# Nanobody substitutions against a Bacillales PLD phosphodiesterase domain-containing protein

Our target is a PLD phosphodiesterase domain-containing protein from Bacillales.

Target sequence, possibly a single domain: MLWIITQNKQSLVNVKEVTVKGKNIEGIIGSSNLDWSKSLGKYESNERALEIVNEIFTKVEESNGISVTFTMPEK

Starting nanobody, numbered sequentially rather than by an antibody scheme: EVQLVESGGGLVQPGGSLRLSCVGSGRGYSSYSVGWYRQAPGQEPEFLARITSQGIKFYADSVKGRFTISRDLAKSTVYLQMDYLKPEDTAVYYCNALNLRRKSTAWGQGTQVTVSS

Co-folded model of the target and the binder:
């Protein structure tokens, strides 16, 4: 499982999907009957957002199947 | 070590759909993430989507909502469902398997997708 602490530090969410939209990073949060989209953070550039997504991917891959908690960078 | 074979490409009209398949084999394949990339002539390669061994999905904004990645571990296959295809989607599509802990990566040979009226 992937757990994200959002950029504003106000939410801890279980994320099924990650997408970069311009400078925003969005996650899909799933429940048994309801999926919804949440902004995980907004950054200074598309390139910065893509770097952060690569960090998320790297942490998930390094976990060897164990749940990961990732804190979105402030910037 | 890990080997990948793409299939499902072809010629389709704008607005149509295709499903690409990436069949994997080799030791430890189930622990690899698998992603899709495309390259049109004269263009840089473009990341489209990736699914991890845990089923976490990553999408490029350019294809979110039109393309869907999925994985069937029993068949050792990752799919890319492509809907509402546009001429701009014309490219060779490649799948890629990656395991960072093993420092291992593999690419398929590619499958051509052509969207033309």
């Amino acid at each position: 499982m992937l757990w994200i602490i959002t950029q504003n530090k106000q939410s801890l969410v279980n994320v099924k999907e990650v997408t970069v939209k311009g400078k925003n990073i969005e996650g899909i949060i799933g429940s048994s009957n309801l999926d919804w989209s949440k902004s995980l953070g907004k950054y200074e550039s598309n390139e910065r957002a893509l770097e952060i997504v690569n960090e998320i991917f790297t942490k998930v891959e390094e976990s060897n199947g164990i749940s990961v908690t990732f804190t979105m960078p402030e910037k | 070590e890990v080997q990948l074979v793409e299939s499902g490409g072809g010629l389709v009209q704008p607005g149509g759909s295709l499903r690409l398949s990436c069949v994997g084999s080799g030791r430890g394949y189930s622990s690899y993430s698998v992603g899709w990339y495309r390259q049109a002539p004269g263009q840089e390669p473009e990341f489209l989507a990736r699914i991890t061994s845990q089923g976490i999905k990553f999408y490029a904004d350019s294809v979110k909502g039109r393309f869907t990645i999925s994985r069937d571990l029993a068949k050792s296959t990752v799919y890319l469902q492509m809907d509402y295809l546009k001429p701009e989607d014309t490219a060779v599509y490649y799948c890629n398997a990656l395991n960072l802990r093993r420092k291992s990566t593999a690419w398929g040979q590619g499958t051509q997708v052509t969207v033309s009226s």

Every structure and every effect on binding that we discuss is computed, not measured.

## Trial 1: Gln54 to Asp

Gln54 to Asp, in the binder's CDR2, is worth a look because it is predicted to impair binding. The glutamine hydrogen-bonds to the target's Met1 backbone and Ser63, and rests against Gly65. With aspartate, the binder cannot be placed reliably. Perhaps the shorter, charged side chain cannot bridge those partners. The starting sequence remains our working design.

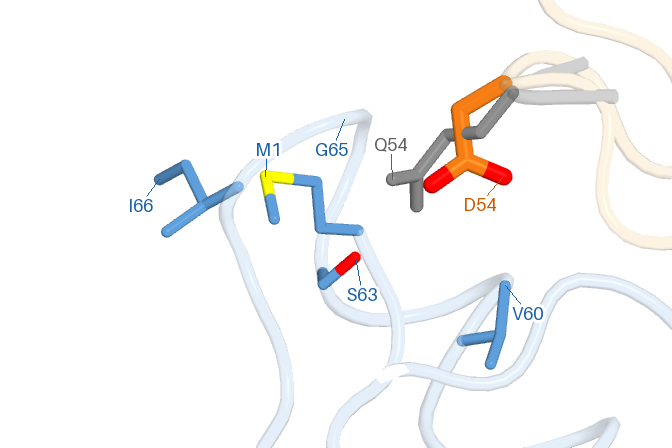
Gln54 to Asp near target Met1, Ser63 and Gly65, with the old side chain gray, the new one orange and target residues blue. Here and below, any dashes link polar atoms that lie close in one sampled model; a bond that most other predictions lack is treated as absent in the text.

## Trial 2: Arg101 to Ile

The Arg101 to Ile variant is expected to bind about as strongly as the working design. This CDR3 arginine hydrogen-bonds to the target's Glu61 backbone and Asn64, whereas isoleucine only grazes Glu61 and Glu62. Those bonds apparently contribute little, as is common for exposed ones. We keep arginine.

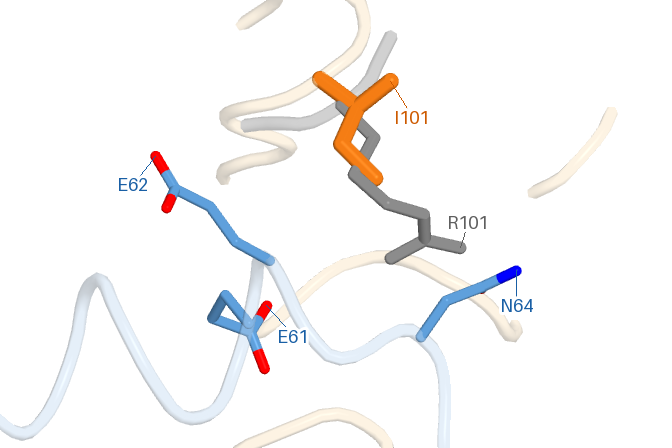
Arg101 to Ile beside target Glu61, Glu62 and Asn64.

## Trial 3: Ser33 to Asn and Leu100 to Ile

The sequence containing Ser33 to Asn and Leu100 to Ile is predicted to bind more loosely. In the working design, Ser33 of CDR1 touches target Phe57, and Leu100 of CDR3 lies against Thr58 and Glu61 on the same helix. The variant has no trustworthy placement, so we cannot tell which substitution is responsible. Neither goes forward.

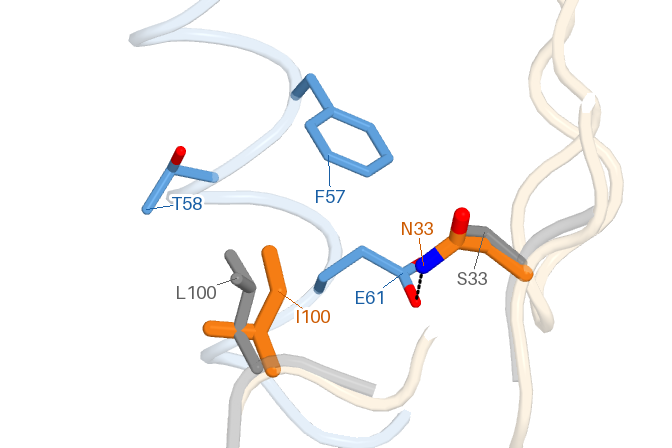
Ser33 to Asn and Leu100 to Ile with target Phe57, Thr58 and Glu61.

## Trial 4: Lys57 to Arg and Tyr59 to Thr

With Lys57 to Arg and Tyr59 to Thr installed, the nanobody is predicted to be a far superior binder. Both positions lie where CDR2 pairs, backbone to backbone, with Lys16 and Val18 of a target strand. That pairing persists. Arginine adds a salt bridge to target Glu17, while threonine adds a hydrogen bond to Glu17 and another, through its backbone, to Thr19.

Elsewhere, binder Lys64 switches its salt bridge from target Glu17 to Glu26 and reaches Ile28. Binder Leu100 meets target Phe57, and binder Ile56 leaves target Lys16. Better charge pairing and a strand-friendly threonine could each help, but this trial cannot separate them. Both enter the working design.

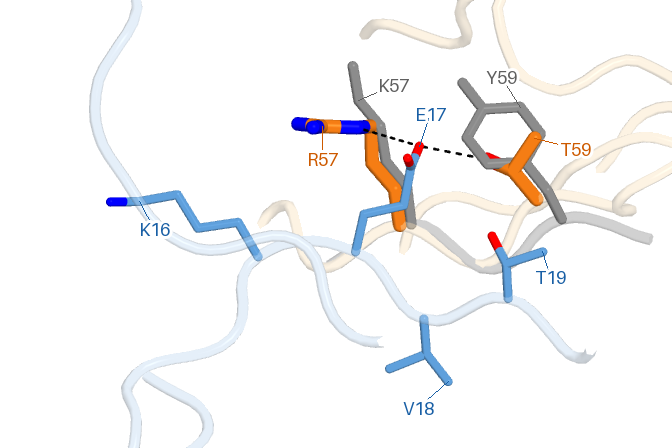
Lys57 to Arg and Tyr59 to Thr along target Lys16 through Thr19.

## Trial 5: Thr59 to Asn

When Thr59 to Asn is modeled, the complex is destabilized. Asparagine keeps the bonds to target Glu17 and Val18, and both touches and hydrogen-bonds to Thr19, though the backbone's bond to Thr19 goes. Binder Lys64 swings back from target Glu26 to Glu17. Polar contacts are still plentiful, so the cost may be asparagine's weaker preference for a strand conformation. Threonine stays.

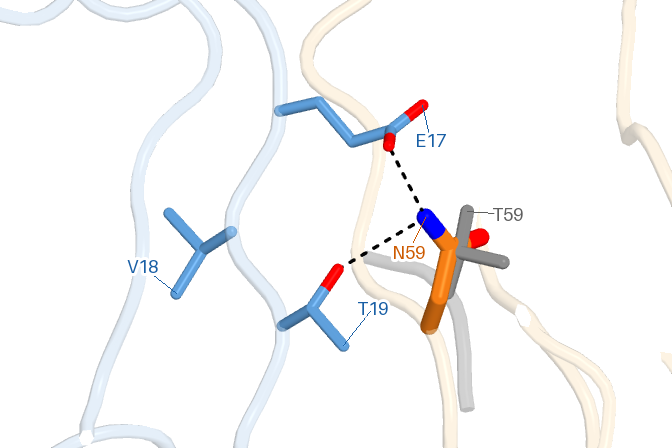
Thr59 to Asn beside target Glu17, Val18 and Thr19.

## Trial 6: Thr59 to Val

Thr59 to Val deserves attention because it improves predicted binding. Valine gives up the hydrogen bond to target Glu17 but still leans on that residue, and the backbone bonds to Val18 and Thr19 survive. Binder Lys64 loses touch with target Ile28.

Why would fewer contacts do better? Valine, like threonine, branches at its beta carbon, which favors an extended backbone. We can infer that this shape matters more than the hydroxyl. Valine joins the working design.

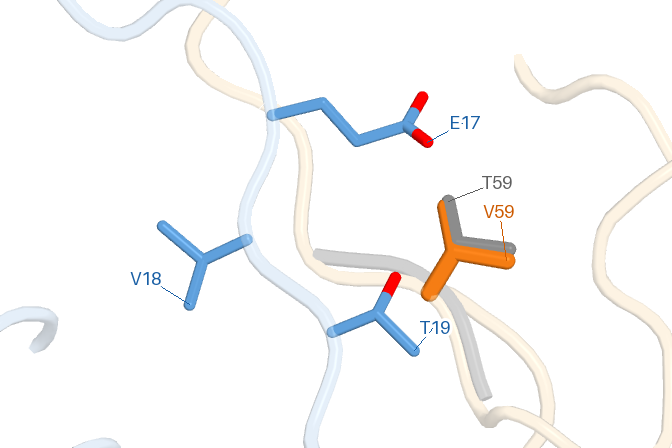
Thr59 to Val beside target Glu17, Val18 and Thr19.

## Trial 7: Ser33 to Thr

The Ser33 to Thr variant probably binds about as strongly, according to the prediction. Threonine stays against target Phe57 and adds a hydrogen bond to Glu61. Binder Ile56 reaches target Val60, but binder Leu100 slips off Phe57. Gains and losses may cancel, and we retain serine.

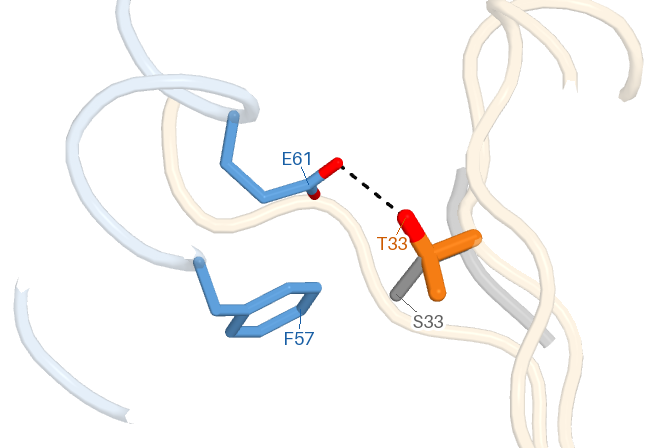
Ser33 to Thr with target Phe57 and Glu61.

## Trial 8: Arg50 to Trp and Gln54 to Leu

The sequence containing Arg50 to Trp and Gln54 to Leu, both in CDR2, is computed to bind far more loosely. Tryptophan touches target Phe57 as arginine does, but binder Leu100 loses that ring. Leucine at 54 stays beside target Gly65 yet cannot hydrogen-bond to Met1 or Ser63. A new bond from binder Ser33 to target Glu61 evidently does not compensate. Either added bulk or lost polar anchoring could be responsible, and we take neither substitution.

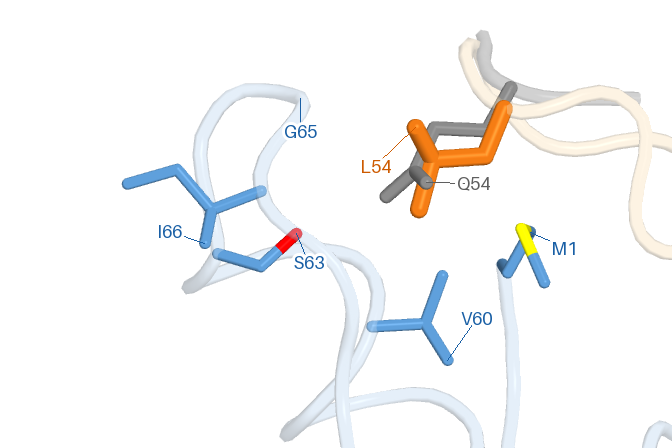
Gln54 to Leu near target Met1, Ser63 and Gly65.

## Trial 9: Ser33 to Leu and Thr52 to Ile

With Ser33 to Leu and Thr52 to Ile installed, the predicted result is a much inferior binder. Leucine keeps target Phe57 and adds Glu61, while isoleucine, in CDR2, preserves threonine's contacts with Phe57 and Val60. Binder Ser53 even gains hydrogen bonds to Glu61. However, binder Phe58 parts from target Ile56, and binder Leu100 from target Thr58. Larger side chains may disturb the seating on the helix, though the contacts hardly explain so large a drop. The working design stands.

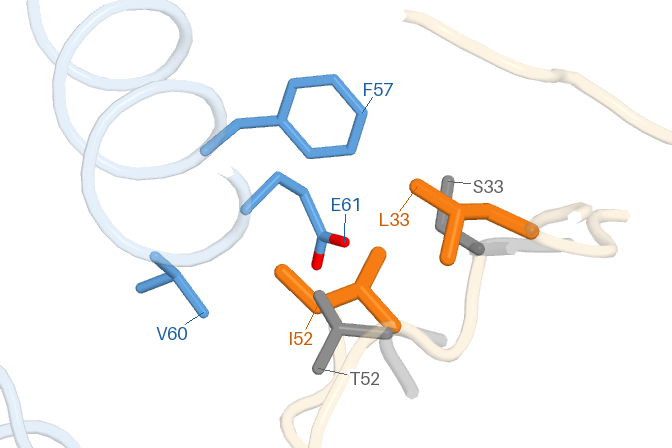
Ser33 to Leu and Thr52 to Ile with target Phe57, Val60 and Glu61.

## Trial 10: Leu98 to Asp and Leu100 to Phe

When Leu98 to Asp and Leu100 to Phe are modeled, the complex is strongly destabilized. Both CDR3 leucines normally cover target Phe57, and neither replacement does. Aspartate only brushes target Glu61, while phenylalanine lies against Thr58 and Glu62. Uncovering the ring and bringing an acid toward an acidic helix are both plausible costs. We keep the leucines.

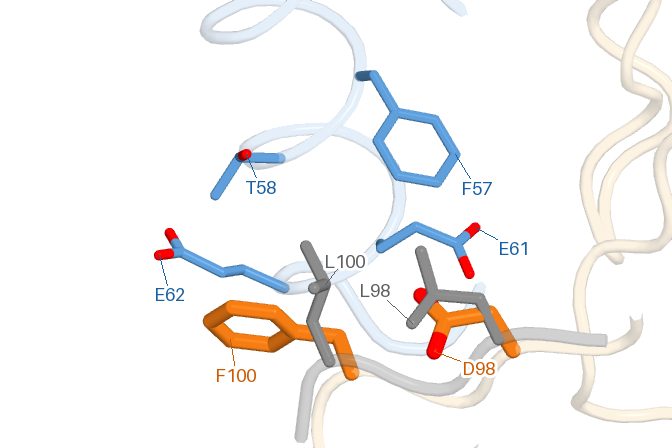
Leu98 to Asp and Leu100 to Phe with target Phe57, Thr58, Glu61 and Glu62.

## Trial 11: Ser33 to Leu and Leu100 to Thr

Ser33 to Leu with Leu100 to Thr is instructive because it greatly impairs predicted binding. Position 33 trades target Phe57 for Glu61, and position 100 retains only Thr58. Binder Arg50 also loses Phe57, and binder Phe58 loses target Val18 and Ile56. Although the binder's own Ile56 picks up target Lys16 and Phe57, the hydrophobic center seems to loosen. We leave this pair behind.

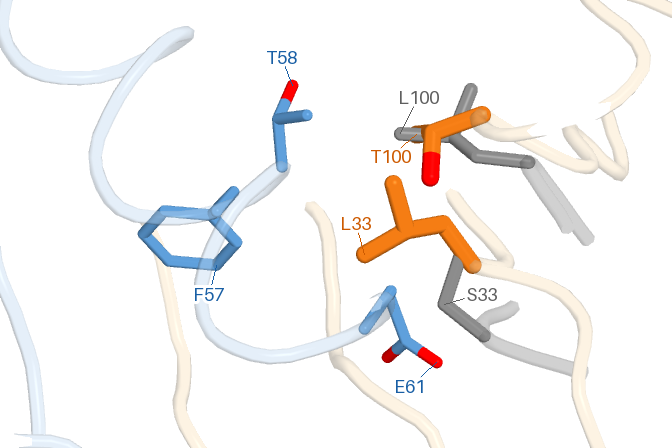
Ser33 to Leu and Leu100 to Thr with target Phe57, Thr58 and Glu61.

## Trial 12: Val59 to Tyr and Asn99 to Ser

The variant with Val59 to Tyr and Asn99 to Ser is expected to bind much less strongly. Tyrosine keeps target Glu17 and Val18 but loses the backbone bond to Thr19. In CDR3, Asn99 only skims target Glu61, and serine finds no lasting partner. Binder Lys64 also leaves Thr19, and binder Leu100 leaves Glu61. The contacts cast suspicion on tyrosine without isolating it. Neither substitution is kept.

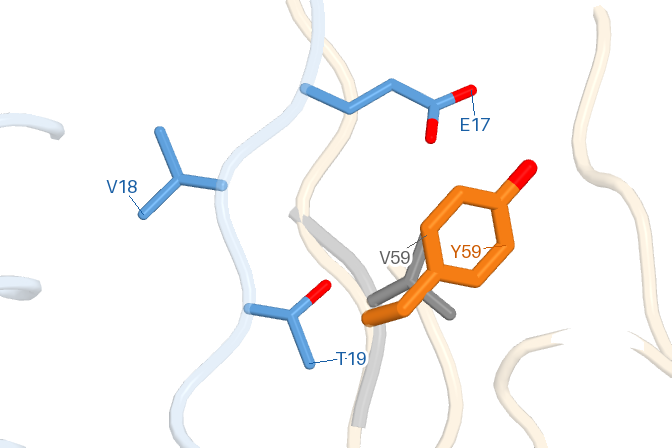
Val59 to Tyr beside target Glu17, Val18 and Thr19.

## Trial 13: Asn99 to Leu

The sequence containing Asn99 to Leu binds with essentially unchanged tightness in the model. The faint contact with target Glu61 disappears, and nothing steady replaces it. Position 99 seems tolerant, which strengthens our suspicion of tyrosine in the previous trial. Asparagine remains.

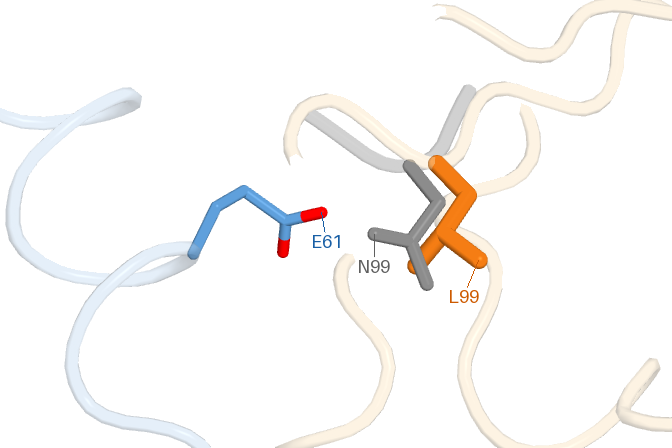
Asn99 to Leu near target Glu61.

## Trial 14: Arg57 to Glu

With Arg57 to Glu installed, the nanobody is predicted to be a far poorer binder. The backbone still pairs with target Lys16 and Val18, but the salt bridge to Glu17 becomes a close encounter between negative charges. Because this substitution comes alone, it is our clearest evidence that charge matters here. Arginine stays.

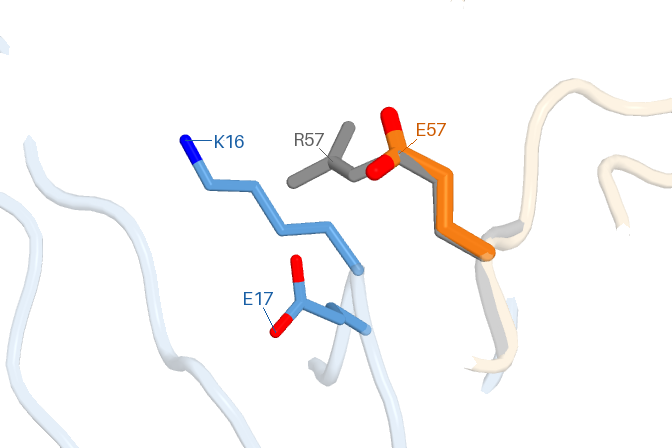
Arg57 to Glu beside target Lys16 and Glu17.

## Trial 15: Val59 to Glu and Leu100 to Asp

When Val59 to Glu and Leu100 to Asp are modeled, the complex is severely destabilized. No dependable arrangement emerges, so we reason from the old contacts. Binder position 59 faces target Glu17, and position 100 faces Phe57 and Glu61. Each new acid could be repelled, and each replaces a hydrophobic side chain. We adopt neither.

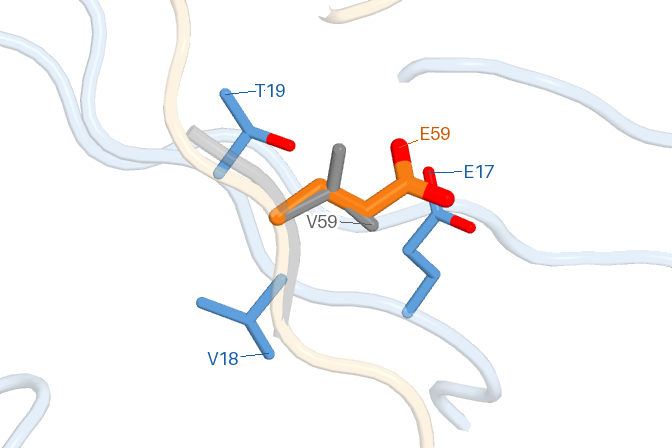
Val59 to Glu, with the variant laid onto the working design's pose, beside target Glu17, Val18 and Thr19.

## Trial 16: Ser31 to Asn

Ser31 to Asn merits a mention because it leaves predicted binding about where it is. This CDR1 serine scarcely reaches target Glu61, and asparagine makes no persistent contact. The position appears peripheral, and the working design keeps serine.

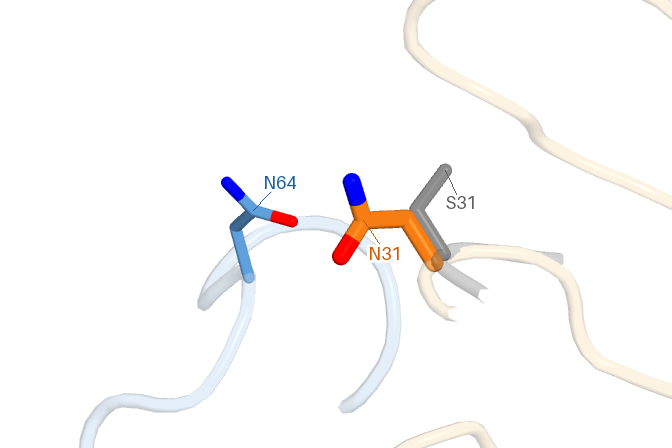
Ser31 to Asn with target Asn64.

## Trial 17: Gln54 to Ala and Val59 to Tyr

The variant with Gln54 to Ala and Val59 to Tyr is predicted to bind far less strongly. Alanine gives up glutamine's contacts with target Met1, Ser63 and Gly65, and tyrosine again lacks the backbone bond to Thr19. Both losses may contribute, and neither substitution goes forward.

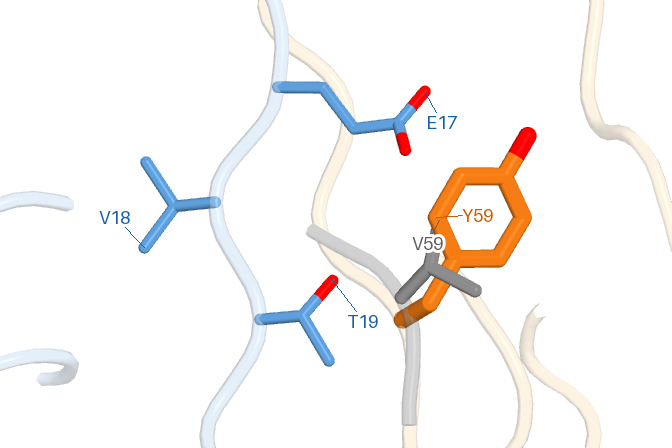
Val59 to Tyr with target Glu17, Val18 and Thr19.

## The design with Lys57 to Arg and Tyr59 to Val

The best design overall comes from trial 6, carrying Lys57 to Arg and Tyr59 to Val. It is predicted to bind far better than the start, and its interface is modeled with confidence.

Final sequence: EVQLVESGGGLVQPGGSLRLSCVGSGRGYSSYSVGWYRQAPGQEPEFLARITSQGIRFVADSVKGRFTISRDLAKSTVYLQMDYLKPEDTAVYYCNALNLRRKSTAWGQGTQVTVSS

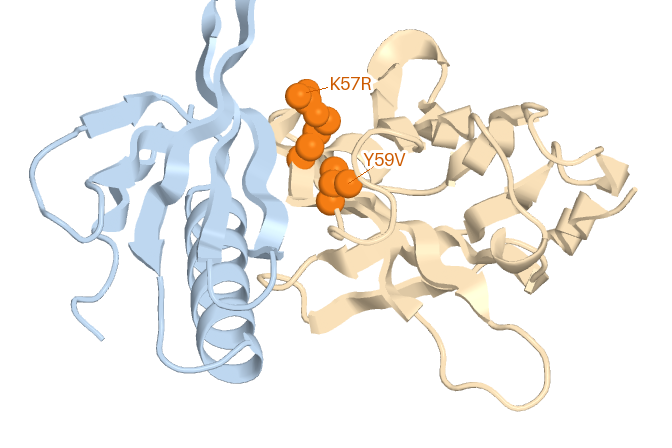
The final complex, with the target pale blue, the binder pale orange, and the Arg57 and Val59 side chains as orange spheres.

So what does this target want? Along its strand, the predictions favor backbone pairing with binder positions 57 and 59. Position 57 suits a positive side chain, here arginine, opposite target Glu17. Position 59 suits a small, beta-branched one, with valine ahead of threonine.

On the helix, the predictions favor keeping target Phe57 surrounded by the binder's Ser33, Arg50, Thr52, Phe58, Leu98 and Leu100. That suggests a small residue at 33 and leucines at 98 and 100, although the evidence comes mostly from paired substitutions, and Phe58 is never varied. At binder position 54, they favor glutamine's neutral, polar reach to target Met1 and Ser63. Binder positions 31, 99 and 101 each tolerate a replacement without gain.

The predictions argue against acids facing target Glu17 and, less directly, against acids near its Glu61, tyrosine at binder position 59, and extra bulk around target Phe57.